A tryptophan lies among leucines, isoleucines and charged side chains on a mostly helical surface of the target, a VapC toxin family PIN domain ribonuclease from Chloroflexota. A 63-residue minibinder is modelled against this site. All structures and binding effects described here are computed, and none is measured.

Target sequence: MSIFIDTSAFLAILNKEDHFHQIAKRTWEEVNLSEEYLICSNYVIIETISLLQKRFGIEALRIFENEVRPIIDIIWIDQTIHHAGMVVVLTTNQRKLSLVDCTSFEILRNIHVEKVFTLDSHFSEQGFNIIPELN

Starting binder: MARRARAARGSSPERLASFLLWLDADDEDFTPDSPRFQRLFAGYPREIVRNVRRELRRRRARR

Structure prediction before any mutation:
């Protein structure tokens, strides 16, 4: 079984000052106990690296690259998924969905995952089953 | 078509344990004898658990 993880979850896990840090780290612990595969796209990876570098500095990036990224199964986005995501970006004017989000949605439509590990409401708005539950 | 790549084979129990220690070491309810610690490390090799316990005790003693 696989759990898709997005950028918002990585940032909440790696920034101990994040409002969602505690719930994100408990969710991470439960996912690792379940032995389910964590997956994301290479676009999520590069977005995560860029934001860690920009916002939190080299220590957070070093932890991500050395301790977290190696255990993530990466789906490498090809031309077909890129184009499908870009069509959605160019045809929607609501909420400025990013290309990273839209390619993630396309991947999620094409594969079966148990849940999406995210703090971004866009994923539940698209009909995906998310963790953690935020009340 | 998107191509899935398996995570690197370097994802060892030692690496996962190191990250869990970094993540949780400062939590008051994460002590070597706690149910939470025992649950998180139940499937880990004994040597790794021993090393994590020793390091956690050392970090908590420094306050």

In the starting model, binder helix 2 lies across target I13, L14, W28, I63 and I71, while helix 3 meets target E29, E30 and L33. Each variant is made from the running best, initially the starting binder, and compared with it. All replacements are in the binder.

## Variant 1: R62->A

With R62->A in helix 4, predicted affinity falls. The arginine has no persistent contact with the target, yet the alanine variant cannot be placed reliably on the site. The contacts do not explain this, and the starting binder is retained.

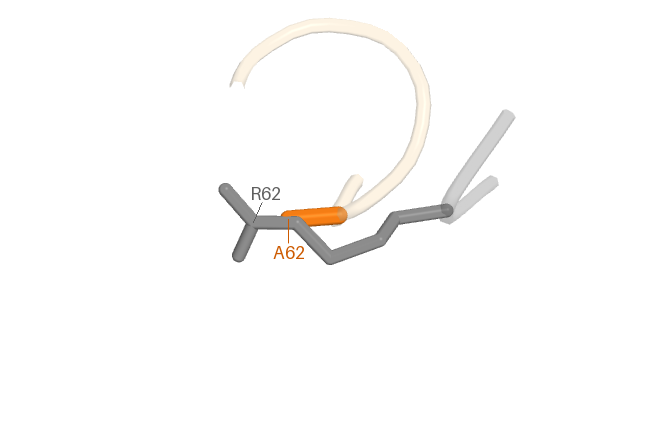
R62->A overlaid on the earlier pose, with the old side chain gray and the new one orange; target residues, blue elsewhere, are too distant to appear. Dashes in these pictures mark polar contacts in a single prediction; a bond that most other predictions lack is treated as absent in the text.

## Variant 2: R15->A

R15->A in helix 2 is predicted to be helpful and gives a new running best. The arginine hydrogen-bonds to the backbone of target N66 and lies against target E67 and P70, whereas alanine only grazes N66 and E67. The binder shifts, and its S18 gains a hydrogen bond to target E67. Removing the long side chain may let the helix settle more favorably.

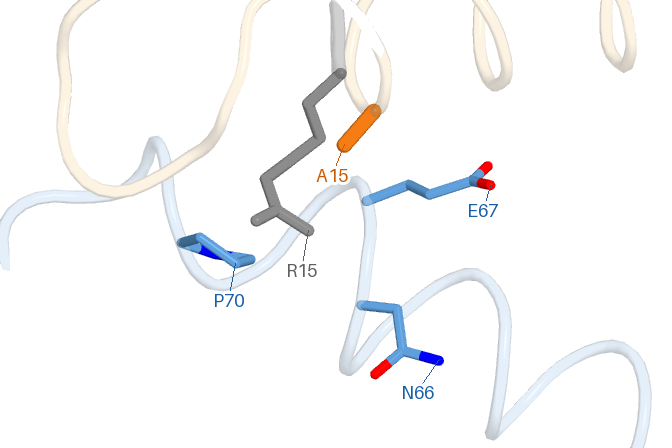
R15->A beside target N66, E67 and P70.

## Variant 3: R9->Y and S11->L

When R9->Y in a loop accompanies S11->L in helix 2, predicted affinity falls sharply, and neither is kept. Beforehand, R9 rests on target Y37 and S11 on target P70; afterward, no dependable binding mode emerges. Leucine may crowd the proline, or the loop may need its positive charge, but the two effects cannot be separated.

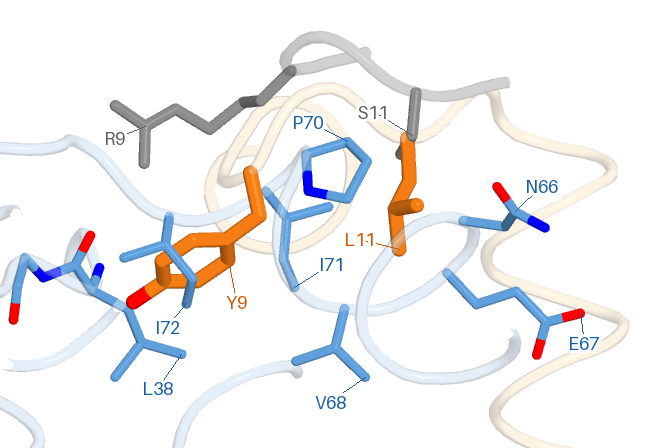
R9->Y and S11->L overlaid on the earlier pose, near target L38, I39, P70 and I71.

## Variant 4: A2->F and L20->Q

Together, A2->F in helix 1 and L20->Q in helix 2 are predicted to be harmful and are dropped. A2 brushes target E35, while phenylalanine finds no lasting partner. L20 lightly touches target W28 and E29, and glutamine keeps only the former. Binder R3, R6 and L23 gain contacts with target E35, V31 and W28, respectively, without net benefit. A polar group beside the tryptophan or an exposed phenylalanine could be the cost.

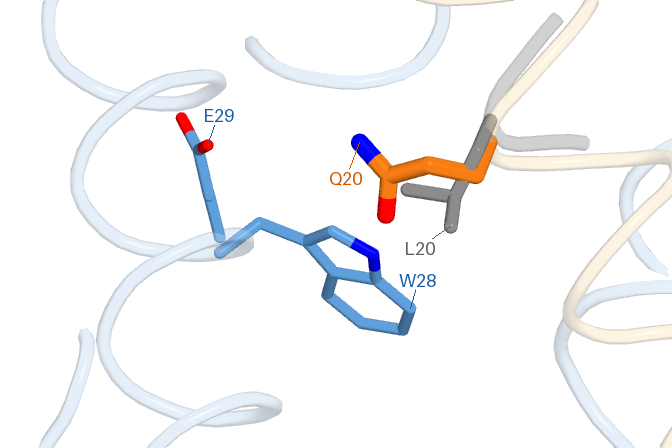
L20->Q beside target W28 and E29.

## Variant 5: F19->D and L40->I

F19->D in helix 2 and L40->I in helix 3 are jointly predicted to be very harmful, so the running best stands. F19 nestles among target I13, L14, W28, I63, E67 and V68, and L40 leans on target E29. The variant has no well-defined placement. Putting a carboxylate into a largely nonpolar pocket, next to a glutamate, is the likelier cause, though it is not tested alone.

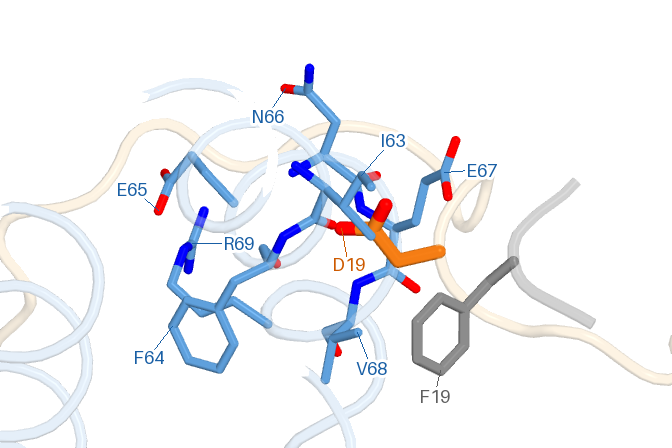
F19->D overlaid on the earlier pose, near target I63, E67 and V68.

## Variant 6: D24->F

D24->F in helix 2 is predicted to be harmless, but brings no clear gain and is not adopted. Aspartate forms a salt bridge with target K25 while sitting near the like charge of target E29. Phenylalanine packs against both, the pose shifts, and binder L23 reaches target I13 and W28. Added packing and reduced repulsion plausibly balance the lost salt bridge.

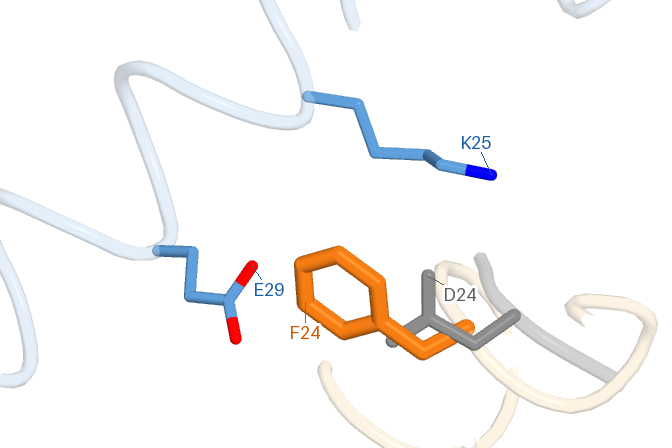
D24->F beside target K25 and E29.

## Variant 7: S12->Q

With S12->Q in helix 2, predicted affinity rises, and the replacement is carried forward. Serine makes no sustained contact, but glutamine lies against target P70 and I71. Binder L23 also gains packing with target W28. The longer side chain appears to span a gap that serine cannot, while its amide can tolerate water.

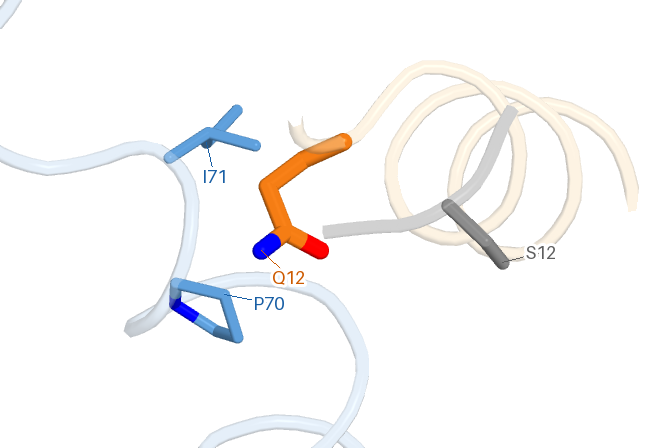
S12->Q beside target P70 and I71.

## Variant 8: L20->N and R39->K

After L20->N in helix 2 and R39->K in helix 3, predicted affinity falls steeply, and both are discarded. L20 skims target W28 and E29, while R39 forms a salt bridge with target E30 and rests on target L33. The variant's position on the target is uncertain. Asparagine is polar and favors helices less than leucine, and lysine keeps the charge with different reach and geometry, so either could contribute.

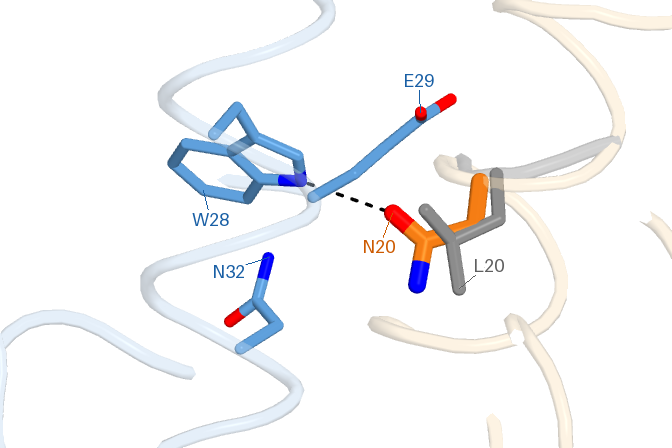
L20->N beside target W28, E29 and N32.

## Variant 9: Y44->F and R46->P

Y44->F in a loop and R46->P in helix 4 are together predicted to be helpful, and both enter the running best. Neither position engages the target before or after, and binder S18 loses its hydrogen bond to target E67. The contacts leave the gain unexplained, although an effect on the binder's own fold is possible.

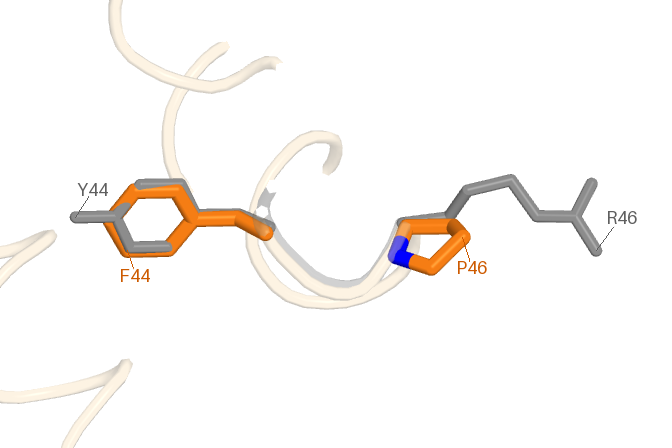
Y44->F and R46->P, with no target residue near enough to draw.

## Variant 10: A17->G

A17->G in helix 2 is predicted to be very harmful and is rejected. Although alanine has no stable target contact, the glycine variant lacks a reliable pose. Glycine makes a backbone more flexible, so it may destabilize the helix that presents binder L16, F19, W22 and L23.

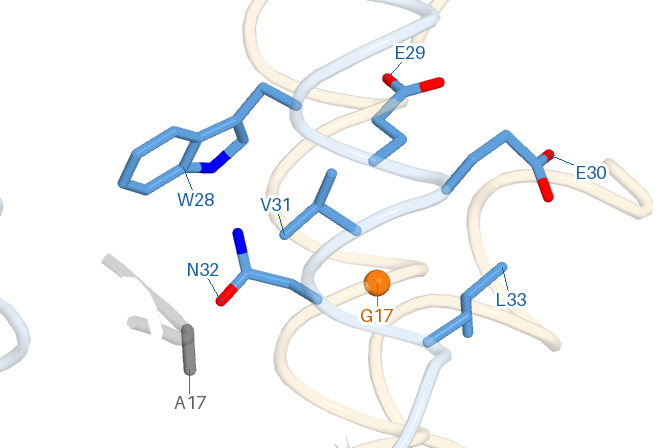
A17->G overlaid on the earlier pose, near target W28, E29, N32 and L33.

## Variant 11: A7->R and A8->L

With A7->R in helix 1 and A8->L in the following loop, predicted affinity rises, and both are kept. Neither new side chain holds a target contact, and the light touch of A8 on target I71 disappears. The benefit may come through neighbors: binder R9 gains a salt bridge with target D73, and R4 hydrogen-bonds to the backbone of target N32. Binder Q12 trades packing against target P70 for a hydrogen bond to its backbone.

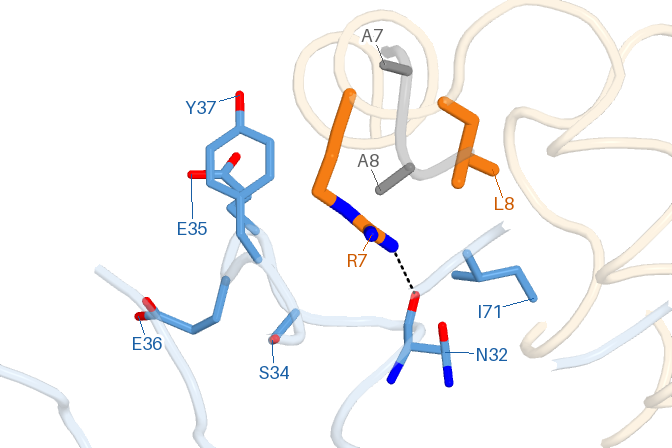
A7->R and A8->L near target N32, Y37 and I71, with the old binder overlaid on the new pose.

## Variant 12: R3->M and R39->Q

Combining R3->M in helix 1 with R39->Q in helix 3 is predicted to be harmful, leaving the running best unchanged. R3 has no regular partner, and methionine only skims target N32, L33 and S34. Glutamine preserves the packing of R39 against target L33 but loses its salt bridge with target E30. The bridge from binder R9 to target D73 also goes. These losses may outweigh the new hydrogen bonds made by binder R4.

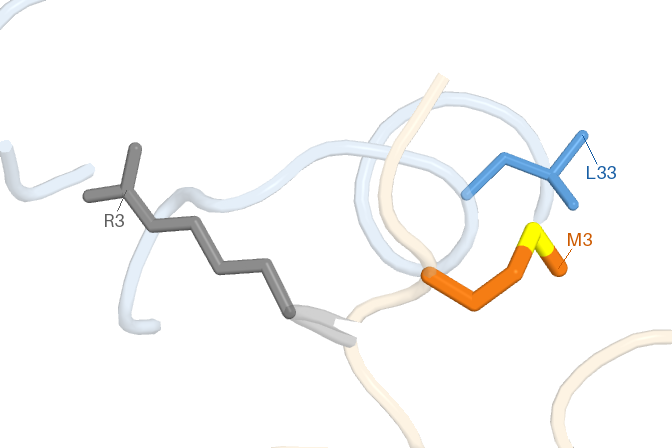
R3->M near target L33, with the old binder overlaid on the new pose.

## Variant 13: L23->Q

With L23->Q in helix 2, predicted affinity falls sharply, so leucine stays. L23 packs against target K25 and W28, and its backbone hydrogen-bonds to K25. The glutamine variant finds no convincing placement. Because glutamine offers the same backbone groups, the loss probably reflects a polar amide that suits the indole ring and lysine's hydrocarbon stem poorly.

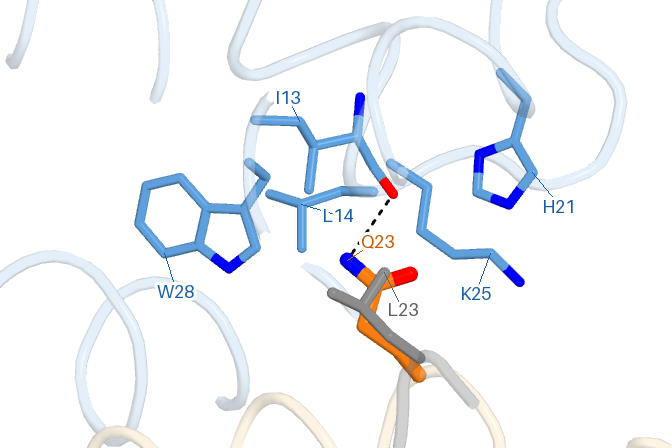
L23->Q among target I13, L14, H21, K25 and W28.

## Variant 14: R7->M and D29->S

R7->M in helix 1 and D29->S in a loop are predicted to be harmful as a pair and are set aside. Methionine reaches target I71, where arginine makes no lasting contact, and serine loses the aspartate's faint contact with target R26. Despite some gains elsewhere, binder R9 loses its bridge to target D73, L16 its packing with target W28, and L23 its hydrogen bond to target K25. The new contacts may come at the expense of better ones.

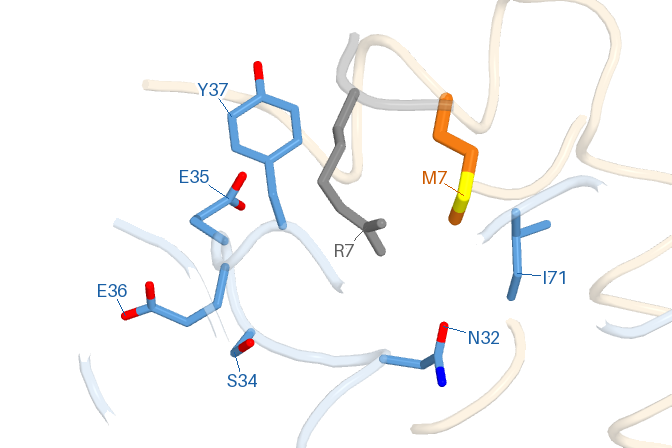
R7->M near target N32, Y37 and I71.

## Variant 15: L40->I

With L40->I alone in helix 3, predicted affinity falls, and leucine is retained. Leucine contacts target E29 and L33, whereas isoleucine keeps only E29, and binder R9 loses its bridge to target D73. Branching nearer the backbone seems to fit less well. The milder outcome than in variant 5 suggests that F19->D adds substantial harm there.

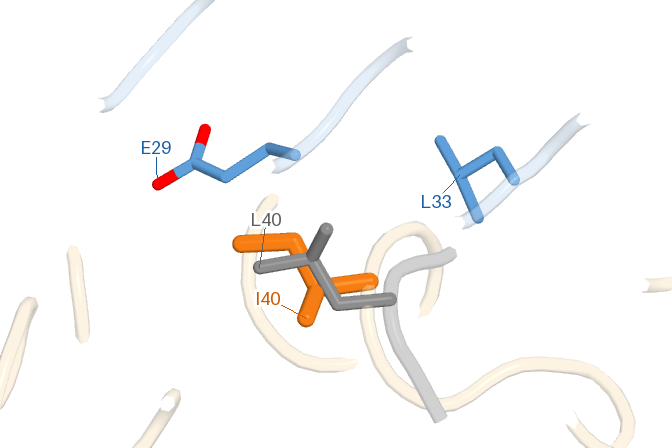
L40->I beside target E29 and L33.

## Variant 16: L16->Y

L16->Y in helix 2 is predicted to be harmful and is not carried forward. Leucine fits among target W28, N32 and I71. Tyrosine keeps the first two and hydrogen-bonds to W28, but loses I71. Binder R4 and Q12 also lose their hydrogen bonds to the target backbone, although binder D29 gains a salt bridge with target R26. The larger ring may disturb the fit nearby.

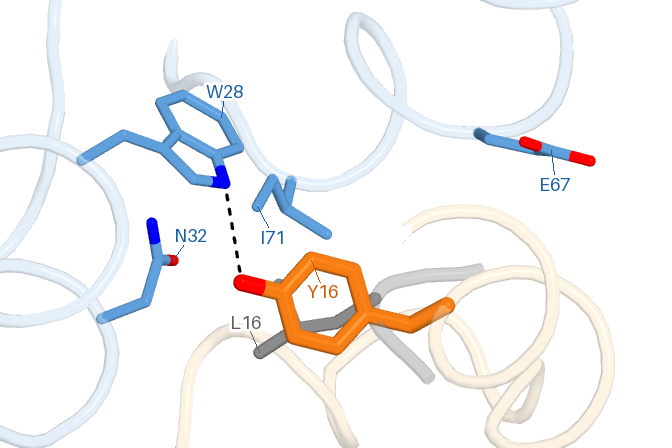
L16->Y among target W28, N32, E67 and I71.

## Variant 17: R4->I

After R4->I in helix 1, predicted affinity falls, and the running best stands. Arginine hydrogen-bonds to the backbone of target N32 and lies along target L33, while isoleucine merely grazes target E35. The missing hydrogen-bond donor, together with loss of the bridge between binder R9 and target D73, may account for the decline.

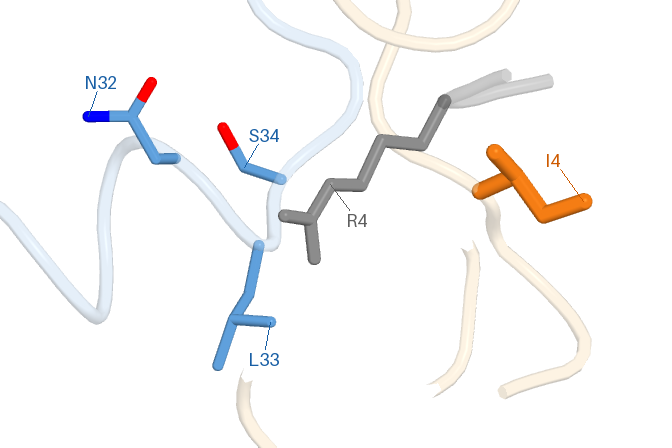
R4->I beside target N32, L33 and S34.

## The overall best design

The overall best is variant 11, which carries A7->R, A8->L, S12->Q, R15->A, Y44->F and R46->P. Its predicted affinity is far above that of the starting binder, and its interface is modelled with confidence.

Final binder: MARRARRLRGSQPEALASFLLWLDADDEDFTPDSPRFQRLFAGFPPEIVRNVRRELRRRRARR

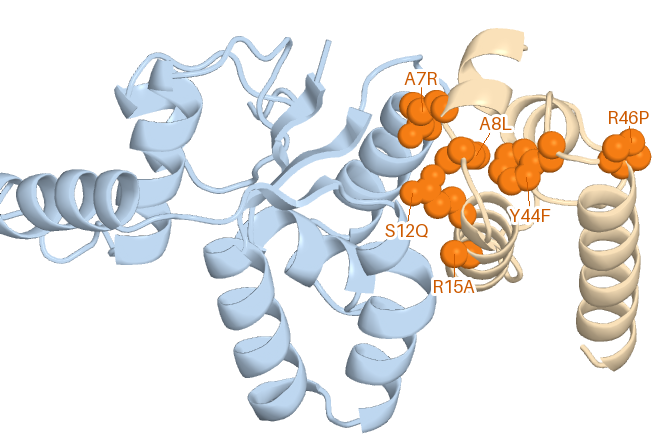
The final complex, with the target pale blue, the binder pale orange and side chains that differ from the start as orange spheres.

The predictions favor a stable helix 2 with a hydrophobic face. Binder L16, F19 and L23 gather around target W28, and binder W22, never varied, covers target L14, K16 and I63. Beside this core, they favor a small residue at binder position 15, facing target E67, and a longer polar one at position 12, reaching target P70 and I71. Position 24 accepts either aspartate or phenylalanine.

At the rim, the favored model uses arginines: R4 at the backbone of target N32, R9 at target D73 and R39 at target E30. Only R4 is replaced in isolation, so support for the others is indirect. Leucine is preferred to isoleucine at position 40, against target E29 and L33.

The predictions argue against polar or charged side chains on the hydrophobic face, tyrosine at position 16, and glycine at position 17 within the main binding helix. They also caution against adding contacts at the edge when established ones are lost in exchange.